Designing a minibinder against a Gordonia Ig-like protein

A phenylalanine, set beside a proline in a short loop between two strands, is the landmark of this binding site. The target is a bacterial Ig-like domain-containing protein from Gordonia, possibly one domain of it, and the binder is an 86-residue minibinder. None of these binders has been made or tested, so structures and outcomes alike are computed.

Target sequence: MTAALAAGAGAVTIALAAPASATVDVPQATPGLGGKFATTCTYDIAVPVSGVGATNPVTLRDGSVTVGTVVPVAGKATFKWTPSTAGSHNLTAIQFRNPFSPSVKTLSNIPVSQGLNLGSLCLAL

Starting binder: QEPLTGVKAKAKKDGDKYIIDFTFEDGDTATLTAPKSEFTDNISSFTVTVKDADDNEFISTIPIFKDDNDKFSLLGWEPDLDVIIN

Predicted complex (target, then binder):
Amino acid sequence: MTAALAAGAGAVTIALAAPASATVDVPQATPGLGGKFATTCTYDIAVPVSGVGATNPVTLRDGSVTVGTVVPVAGKATFKWTPSTAGSHNLTAIQFRNPFSPSVKTLSNIPVSQGLNLGSLCLAL
Amino acid sequence: QEPLTGVKAKAKKDGDKYIIDFTFEDGDTATLTAPKSEFTDNISSFTVTVKDADDNEFISTIPIFKDDNDKFSLLGWEPDLDVIIN
């Protein structure tokens, strides 16, 4: 068993028995026209969930920026993602099975182009 | 807030400290040891660093209710994901 040491105010300690089971899976991103992602365009991101604690809130981050926190429905947490910068993005899903046990998965190295949002049409440039 | 379902808490005293053992229905266990002085109200919140299986660090806020009979409950919580450490 691995005990995790909590960094609290000096006199507070936490010891954990940490199981390895994940509750979130890798985010699934549906690209737009041409199989691309672009700034200013909004995409659906789905995060599959399973196991004990799978109904707990799921947070999605784009790097250090929070996209949202939602409660899963029918085994999935769904997010609207509008990237603001071009380049490589990492989408990280985080769900706590309980307050001591995070489950984390990342969709890495998503290329995002500059975009042109025309309302009903959103283009990767 | 309301006690979190699916968890039991057992506490004991060790000098000036409480030792609180949490047992979750999924088999997870956790032990919080804290000075009695850290329990200043009926609800006390502890900010701790926790790790996932890949050794990534996260901040978790642990809200604990202590009644007048030294019975402890872990409350339902919303994770504060603005302070998650990677």

In the starting model, binder Phe24 and Ile62 lie against that pair, target Pro99 and Phe100. Binder Trp77 and Pro79 meet target Phe96, while binder Asp26 and Asp28 form salt bridges with target Arg97. The binder's third strand pairs with the target backbone from Thr13 to Ala17.

Each design is made from, and compared with, the best so far, called the template. Residues belong to the binder unless marked as the target's.

Design 1. Problem: What follows from leucine in place of Phe24 and arginine in place of Asn86? Solution: The pair is computed to be unfavorable and is dropped. Phe24, on strand 2, touches target Asn98, Pro99 and Phe100, whereas loop residue Asn86 has no steady partner. The variant cannot be placed reliably, but the lost aromatic ring is the likelier cause.

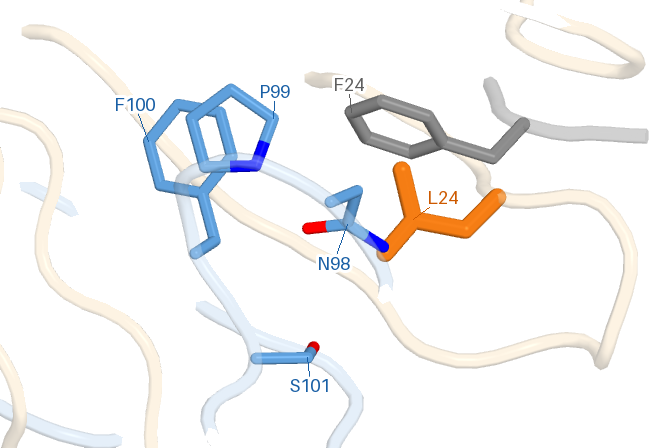
Leucine in place of Phe24, overlaid on the template's pose near target Pro99 and Phe100, with the old side chain gray, the new orange and target residues blue. Here and below, any dashes link polar atoms that lie close in one sampled model; the description keeps to bonds found in a majority of the models.

Design 2. Problem: How does valine in place of Trp77 fare? Solution: This design is less likely to bind, by the model, so the template stays. From strand 6, Trp77 spreads across target Phe96, Asn98 and Pro99. The variant's position is uncertain, but valine is probably too small to cover that surface.

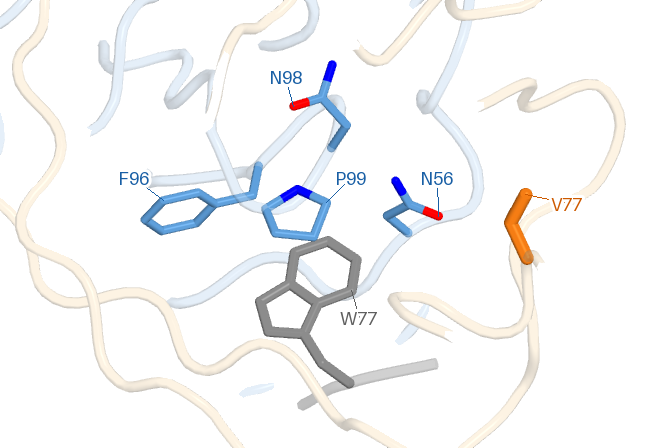
Valine in place of Trp77, overlaid on the template's pose near target Phe96, Asn98 and Pro99.

Design 3. Problem: What does valine in place of Ser60 do? Solution: It is predicted to stabilize the complex and enters the template. Ser60, on strand 5, hydrogen-bonds to the backbone of target Pro99; valine instead rests against target Phe96 and Pro99. Nonpolar packing apparently suits these rings better than a hydroxyl does. Among other shifts, Asp26 gains a hydrogen bond to target Asn98, while Leu4 and Phe22 lose touch with the target loop.

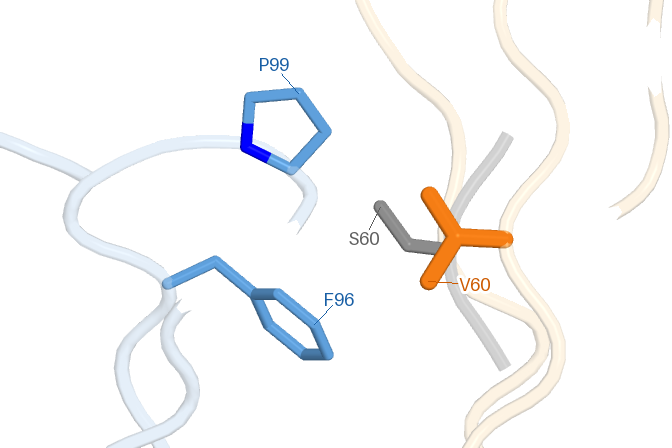
Valine in place of Ser60, with target Phe96 and Pro99.

Design 4. Problem: What about tryptophan in place of Phe24 and valine in place of Ile85? Solution: The design is about level by the score, and neither edit is kept. Trp24 still touches target Asn98 and Pro99 but leaves target Phe100, and Asp26 and Asp28 each lose a hydrogen bond. Loop position 85 has no lasting contact either way. A larger aromatic seems tolerable at position 24, without evident benefit.

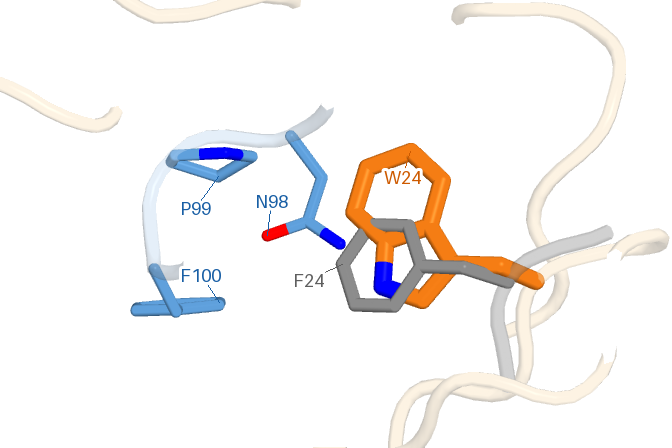
Tryptophan in place of Phe24, with target Asn98, Pro99 and Phe100.

Design 5. Problem: What comes of phenylalanine in place of Leu32 and arginine in place of Phe46? Solution: The result is far inferior by the score and is discarded. In the template, Leu32 meets target Ile14, and Phe46, on strand 4, meets target Val12. No dependable arrangement emerges for the variant. A charge on this nonpolar patch is a plausible cause, though the edits are not separated.

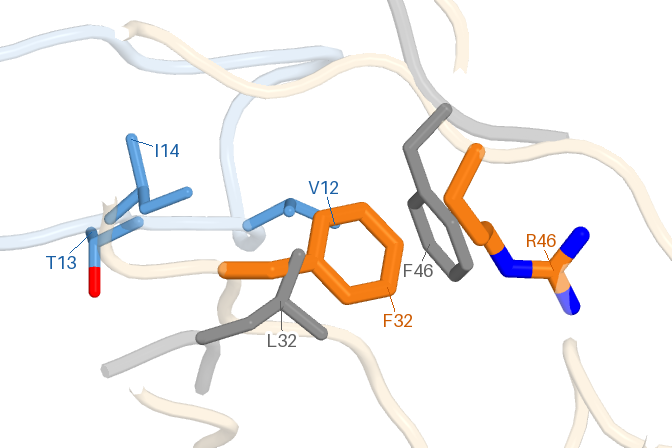
Phenylalanine in place of Leu32 and arginine in place of Phe46, overlaid on the template's pose near target Val12 and Ile14.

Design 6. Problem: How do tyrosine in place of Glu2 and threonine in place of Pro63 fare? Solution: Together they are computed to be favorable, and both are carried forward. Loop residue Glu2 has no steady partner, but Tyr2 lies against target Pro57, and neighboring Pro3 now reaches target Asn56. Position 63, on strand 5, makes no persistent contact before or after. Aromatic rings pack well against proline, which may explain the gain, but a contribution from Thr63 cannot be excluded.

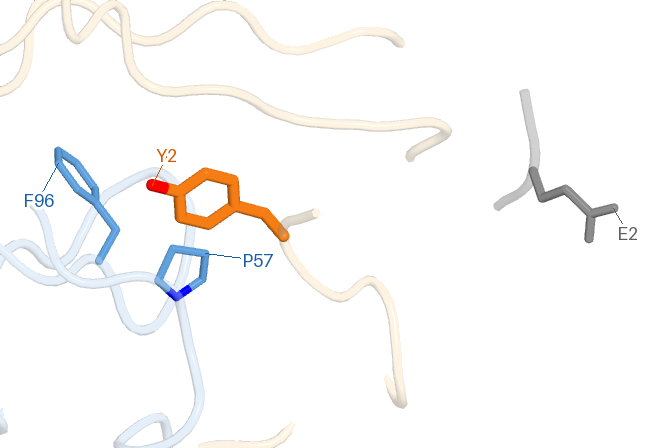
Tyrosine in place of Glu2 near target Pro57 and Phe96, with the old binder overlaid on the new pose.

Design 7. Problem: What happens with isoleucine in place of both Ala34 and Trp77? Solution: The edits are predicted to destabilize the complex and are set aside. Position 34 keeps its contact with target Val12. Ile77 touches target Pro99 and Phe100 but gives up target Phe96, Arg97 and Asn98, and Val60 also parts from target Phe96. Contacts gained elsewhere apparently fail to make up for the missing broad ring.

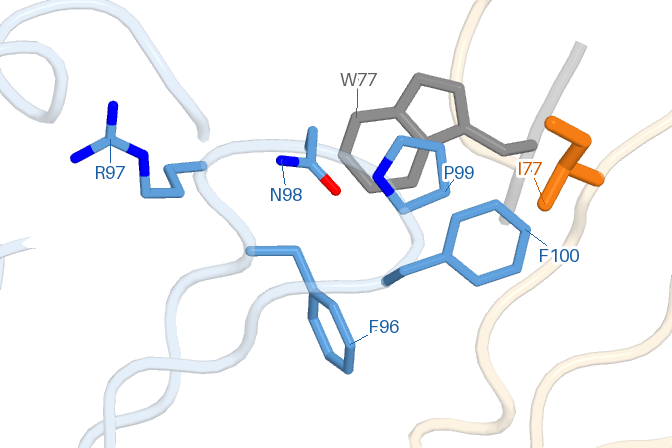
Isoleucine in place of Trp77, with target Phe96 through Phe100.

Design 8. Problem: What is the effect of aspartate in place of Trp77? Solution: The design is far less likely to bind, by the model, and the template stands. Trp77 spans target Phe96 through Pro99, and the variant finds no convincing fit. Aspartate presumably both removes that cover and puts a charge beside nonpolar rings, which would explain why it costs more than valine did.

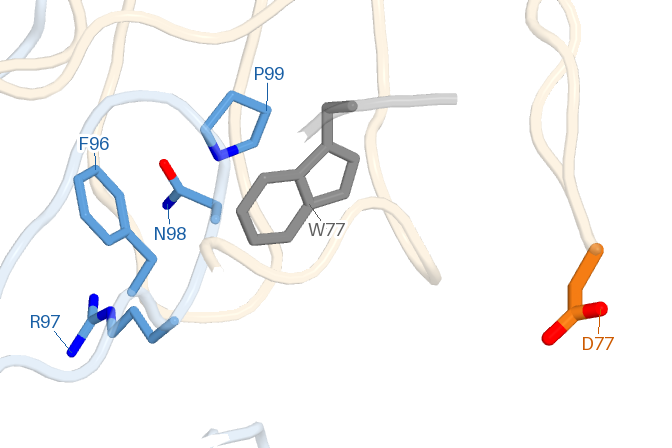
Aspartate in place of Trp77, overlaid on the template's pose near target Phe96 through Pro99.

Design 9. Problem: What about histidine in place of Asp28 and threonine in place of Trp77? Solution: This combination is computed to be strongly unfavorable and is dropped. Asp28, on strand 3, pairs with the charge of target Arg97 and hydrogen-bonds to target Asn98 and Ser101. The new contacts are unresolved, but histidine lacks the negative charge and threonine lacks tryptophan's breadth, so either could contribute.

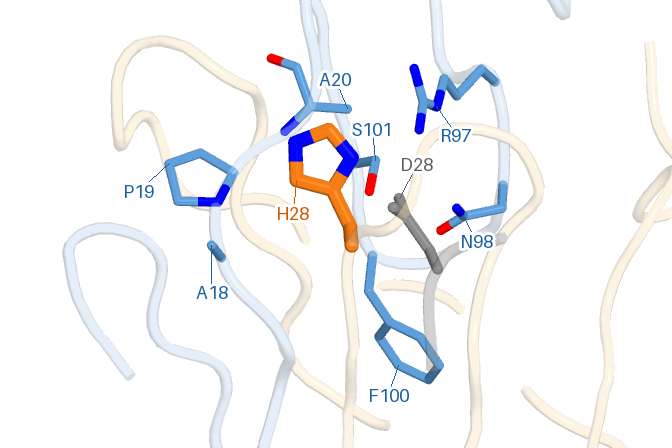
Histidine in place of Asp28, overlaid on the template's pose near target Arg97, Asn98 and Ser101.

Design 10. Problem: What follows from leucine in place of Pro3 and lysine in place of Asp28? Solution: They are predicted to destabilize the complex greatly, and neither is kept. In the template, Pro3 touches target Asn56 and Asp28 bridges to target Arg97. The variant has no trustworthy placement. Repulsion between lysine and that arginine is a reasonable inference, although Leu3 may share the cost.

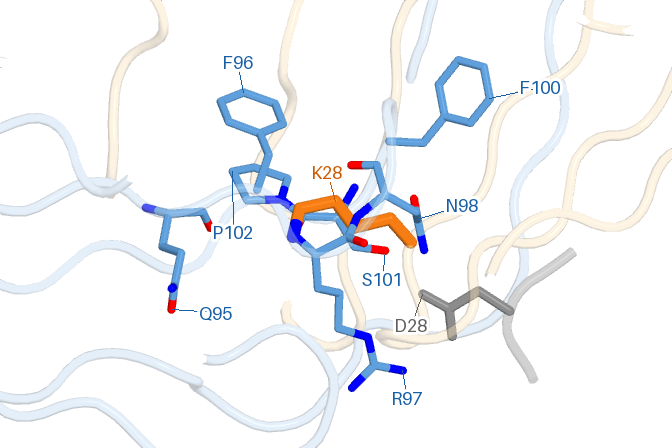
Lysine in place of Asp28, overlaid on the template's pose near target Arg97, Asn98 and Ser101.

Design 11. Problem: How does aspartate in place of both Glu38 and Pro79 fare? Solution: By the score it is far inferior, leaving the template unchanged. Loop residue Glu38 only grazes target Val12, while Pro79, on strand 6, sits against target Phe96. With the new geometry uncertain, suspicion falls mainly on trading a nonpolar ring for a charge, since shortening Glu38 is chemically mild.

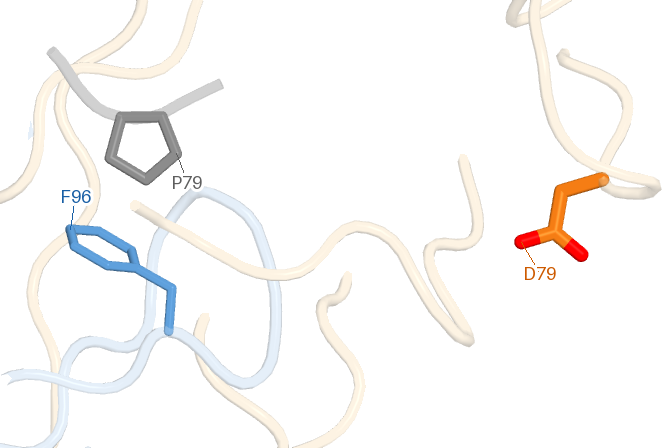
Aspartate in place of Pro79, overlaid on the template's pose near target Phe96.

Design 12. Problem: What do phenylalanine in place of Tyr2 and asparagine in place of Pro79 do? Solution: By the model, they make binding less likely, so both are dropped. Phe2 retains target Pro57 and adds target Phe96, which Asn79 also still touches. Leu74 gains a contact, but Pro3 leaves target Asn56, and hydrogen bonds disappear between Asp26 and target Asn98 and between Thr49 and target Ala7. The edited residues' own contacts do not explain the decline; these indirect losses might.

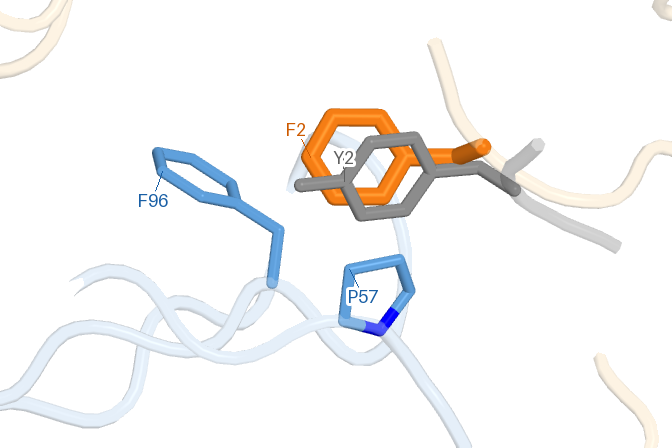
Phenylalanine in place of Tyr2, with target Pro57 and Phe96.

Design 13. Problem: What comes of aspartate in place of Thr29 and glutamine in place of Pro79? Solution: The pair is computed to be highly unfavorable and goes no further. In the template, Thr29 shares a backbone hydrogen bond with target Ala17, and Pro79 meets target Phe96. No reliable complex emerges. Aspartate, a poor strand former, may disturb the pairing, and polar glutamine may suit the phenyl ring less than proline does.

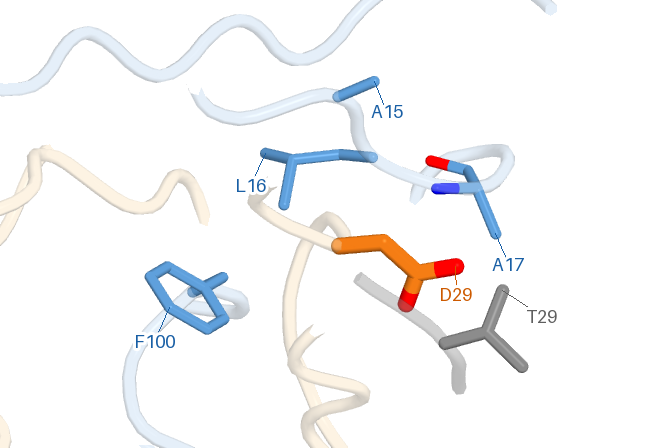
Aspartate in place of Thr29, overlaid on the template's pose near target Ala15, Leu16 and Ala17.

Design 14. Problem: What happens with tryptophan in place of Leu32 and threonine in place of Leu81? Solution: The design is about as likely to bind, by the model, and the template is retained. Trp32 keeps target Val12 but loses target Ile14. Loop residue Thr81 keeps target Thr59, adding packing with target Ile94 and a backbone hydrogen bond with target Arg61. Strand 3 loses its backbone pairing while strand 4 gains bonds to target Leu5 and Ala7, so gains and losses may cancel.

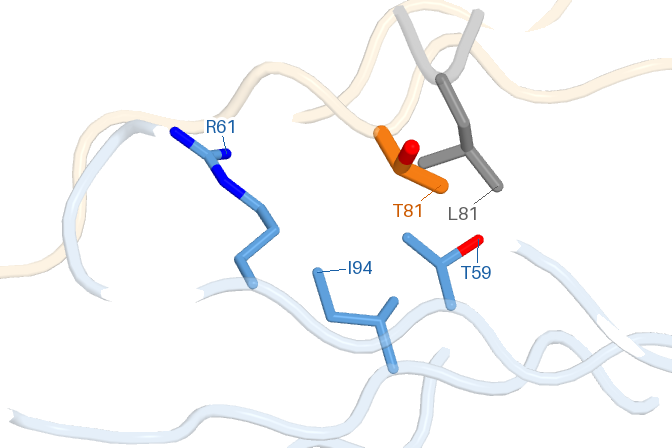
Threonine in place of Leu81, with target Thr59, Arg61 and Ile94.

Design 15. Problem: What about tryptophan in place of Phe46 and methionine in place of Trp77? Solution: A large destabilization of the complex is predicted, and the edits are discarded. The variant's contacts cannot be assigned. Tryptophan may crowd target Val12 where Phe46 fits, and flexible methionine may be a poor substitute for a flat ring over target Phe96 through Pro99.

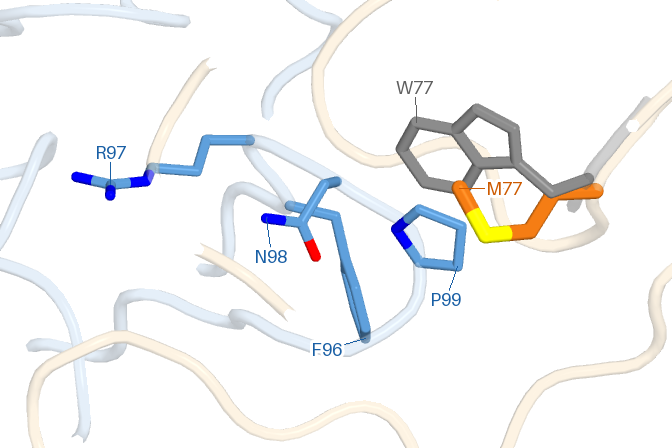
Methionine in place of Trp77, overlaid on the template's pose near target Phe96 through Pro99.

Design 16. Problem: How do valine in place of Thr31 and histidine in place of Trp77 fare? Solution: The design is markedly inferior by the score and is not adopted. Thr31 bonds to target Ala15 through its backbone, which valine should also manage. Although the bound arrangement is unclear, histidine's smaller, more polar ring beside target Phe96 and Pro99 is the likelier liability.

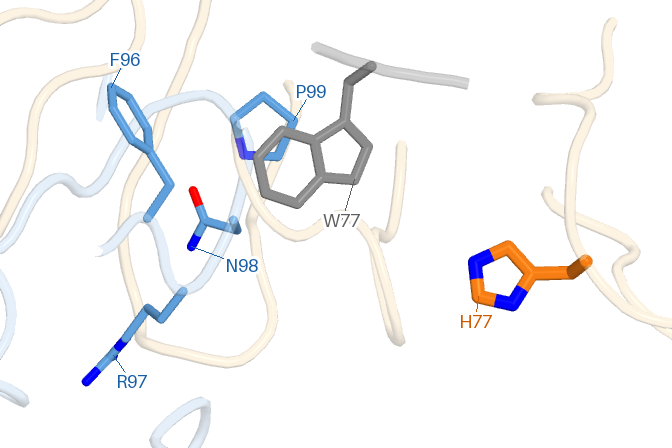
Histidine in place of Trp77, overlaid on the template's pose near target Phe96 through Pro99.

Design 17. Problem: What follows from glutamate in place of Phe58 and glutamine in place of Trp77? Solution: Binding becomes much less likely, by the model, and the template holds. Phe58, on strand 5, nestles among target Ile94, Phe96, Pro102 and Val104, and Trp77 also covers target Phe96. The variant settles nowhere convincingly, probably because polar side chains replace aromatic ones on a largely nonpolar surface.

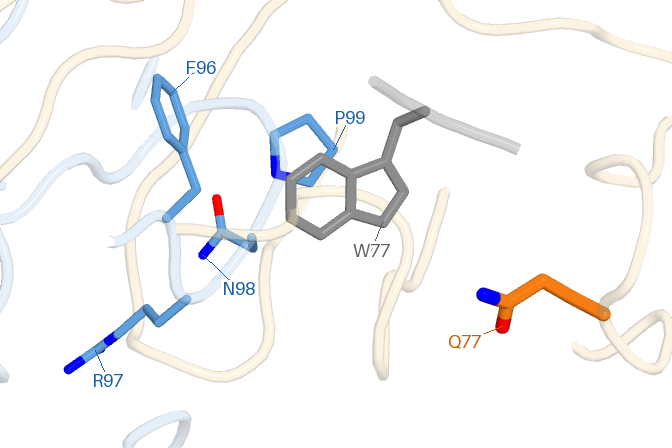
Glutamine in place of Trp77, overlaid on the template's pose near target Phe96 through Pro99.

The best overall is design 6, which carries tyrosine in place of Glu2, valine in place of Ser60 and threonine in place of Pro63. It is far superior to the start by the score, and its interface is predicted with moderate confidence.

Final binder: QYPLTGVKAKAKKDGDKYIIDFTFEDGDTATLTAPKSEFTDNISSFTVTVKDADDNEFIVTITIFKDDNDKFSLLGWEPDLDVIIN

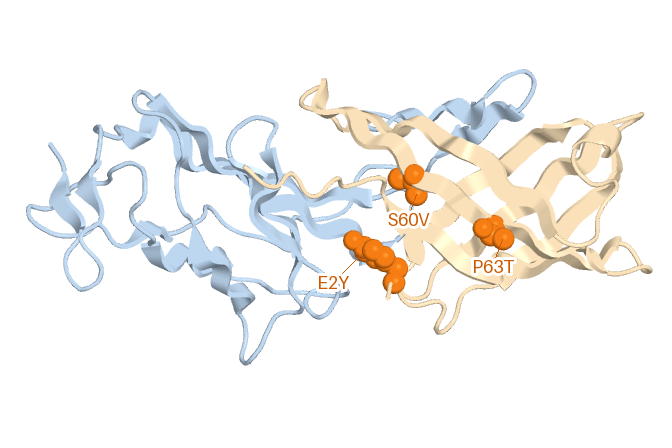
The whole final complex, target pale blue and binder pale orange, with side chains that differ from the start as orange spheres.

The predictions favor a binder that surrounds target Phe96, Pro99 and Phe100 with nonpolar side chains. The clearest evidence, from single edits, supports broad tryptophan at position 77 and compact valine at 60. Paired edits suggest, less firmly, aromatic rings at 24 and 58, proline at 79, phenylalanine at 46 against target Val12, and tyrosine at 2 against target Pro57.

Around this core, the favored model keeps Asp26 and Asp28 beside target Arg97 and pairs strands 3 and 4 with the target backbone. The predictions argue against any of the smaller side chains tried at 77 and, more tentatively, against charges on the nonpolar patches, polar residues at 79 and loss of the negative charge at 28.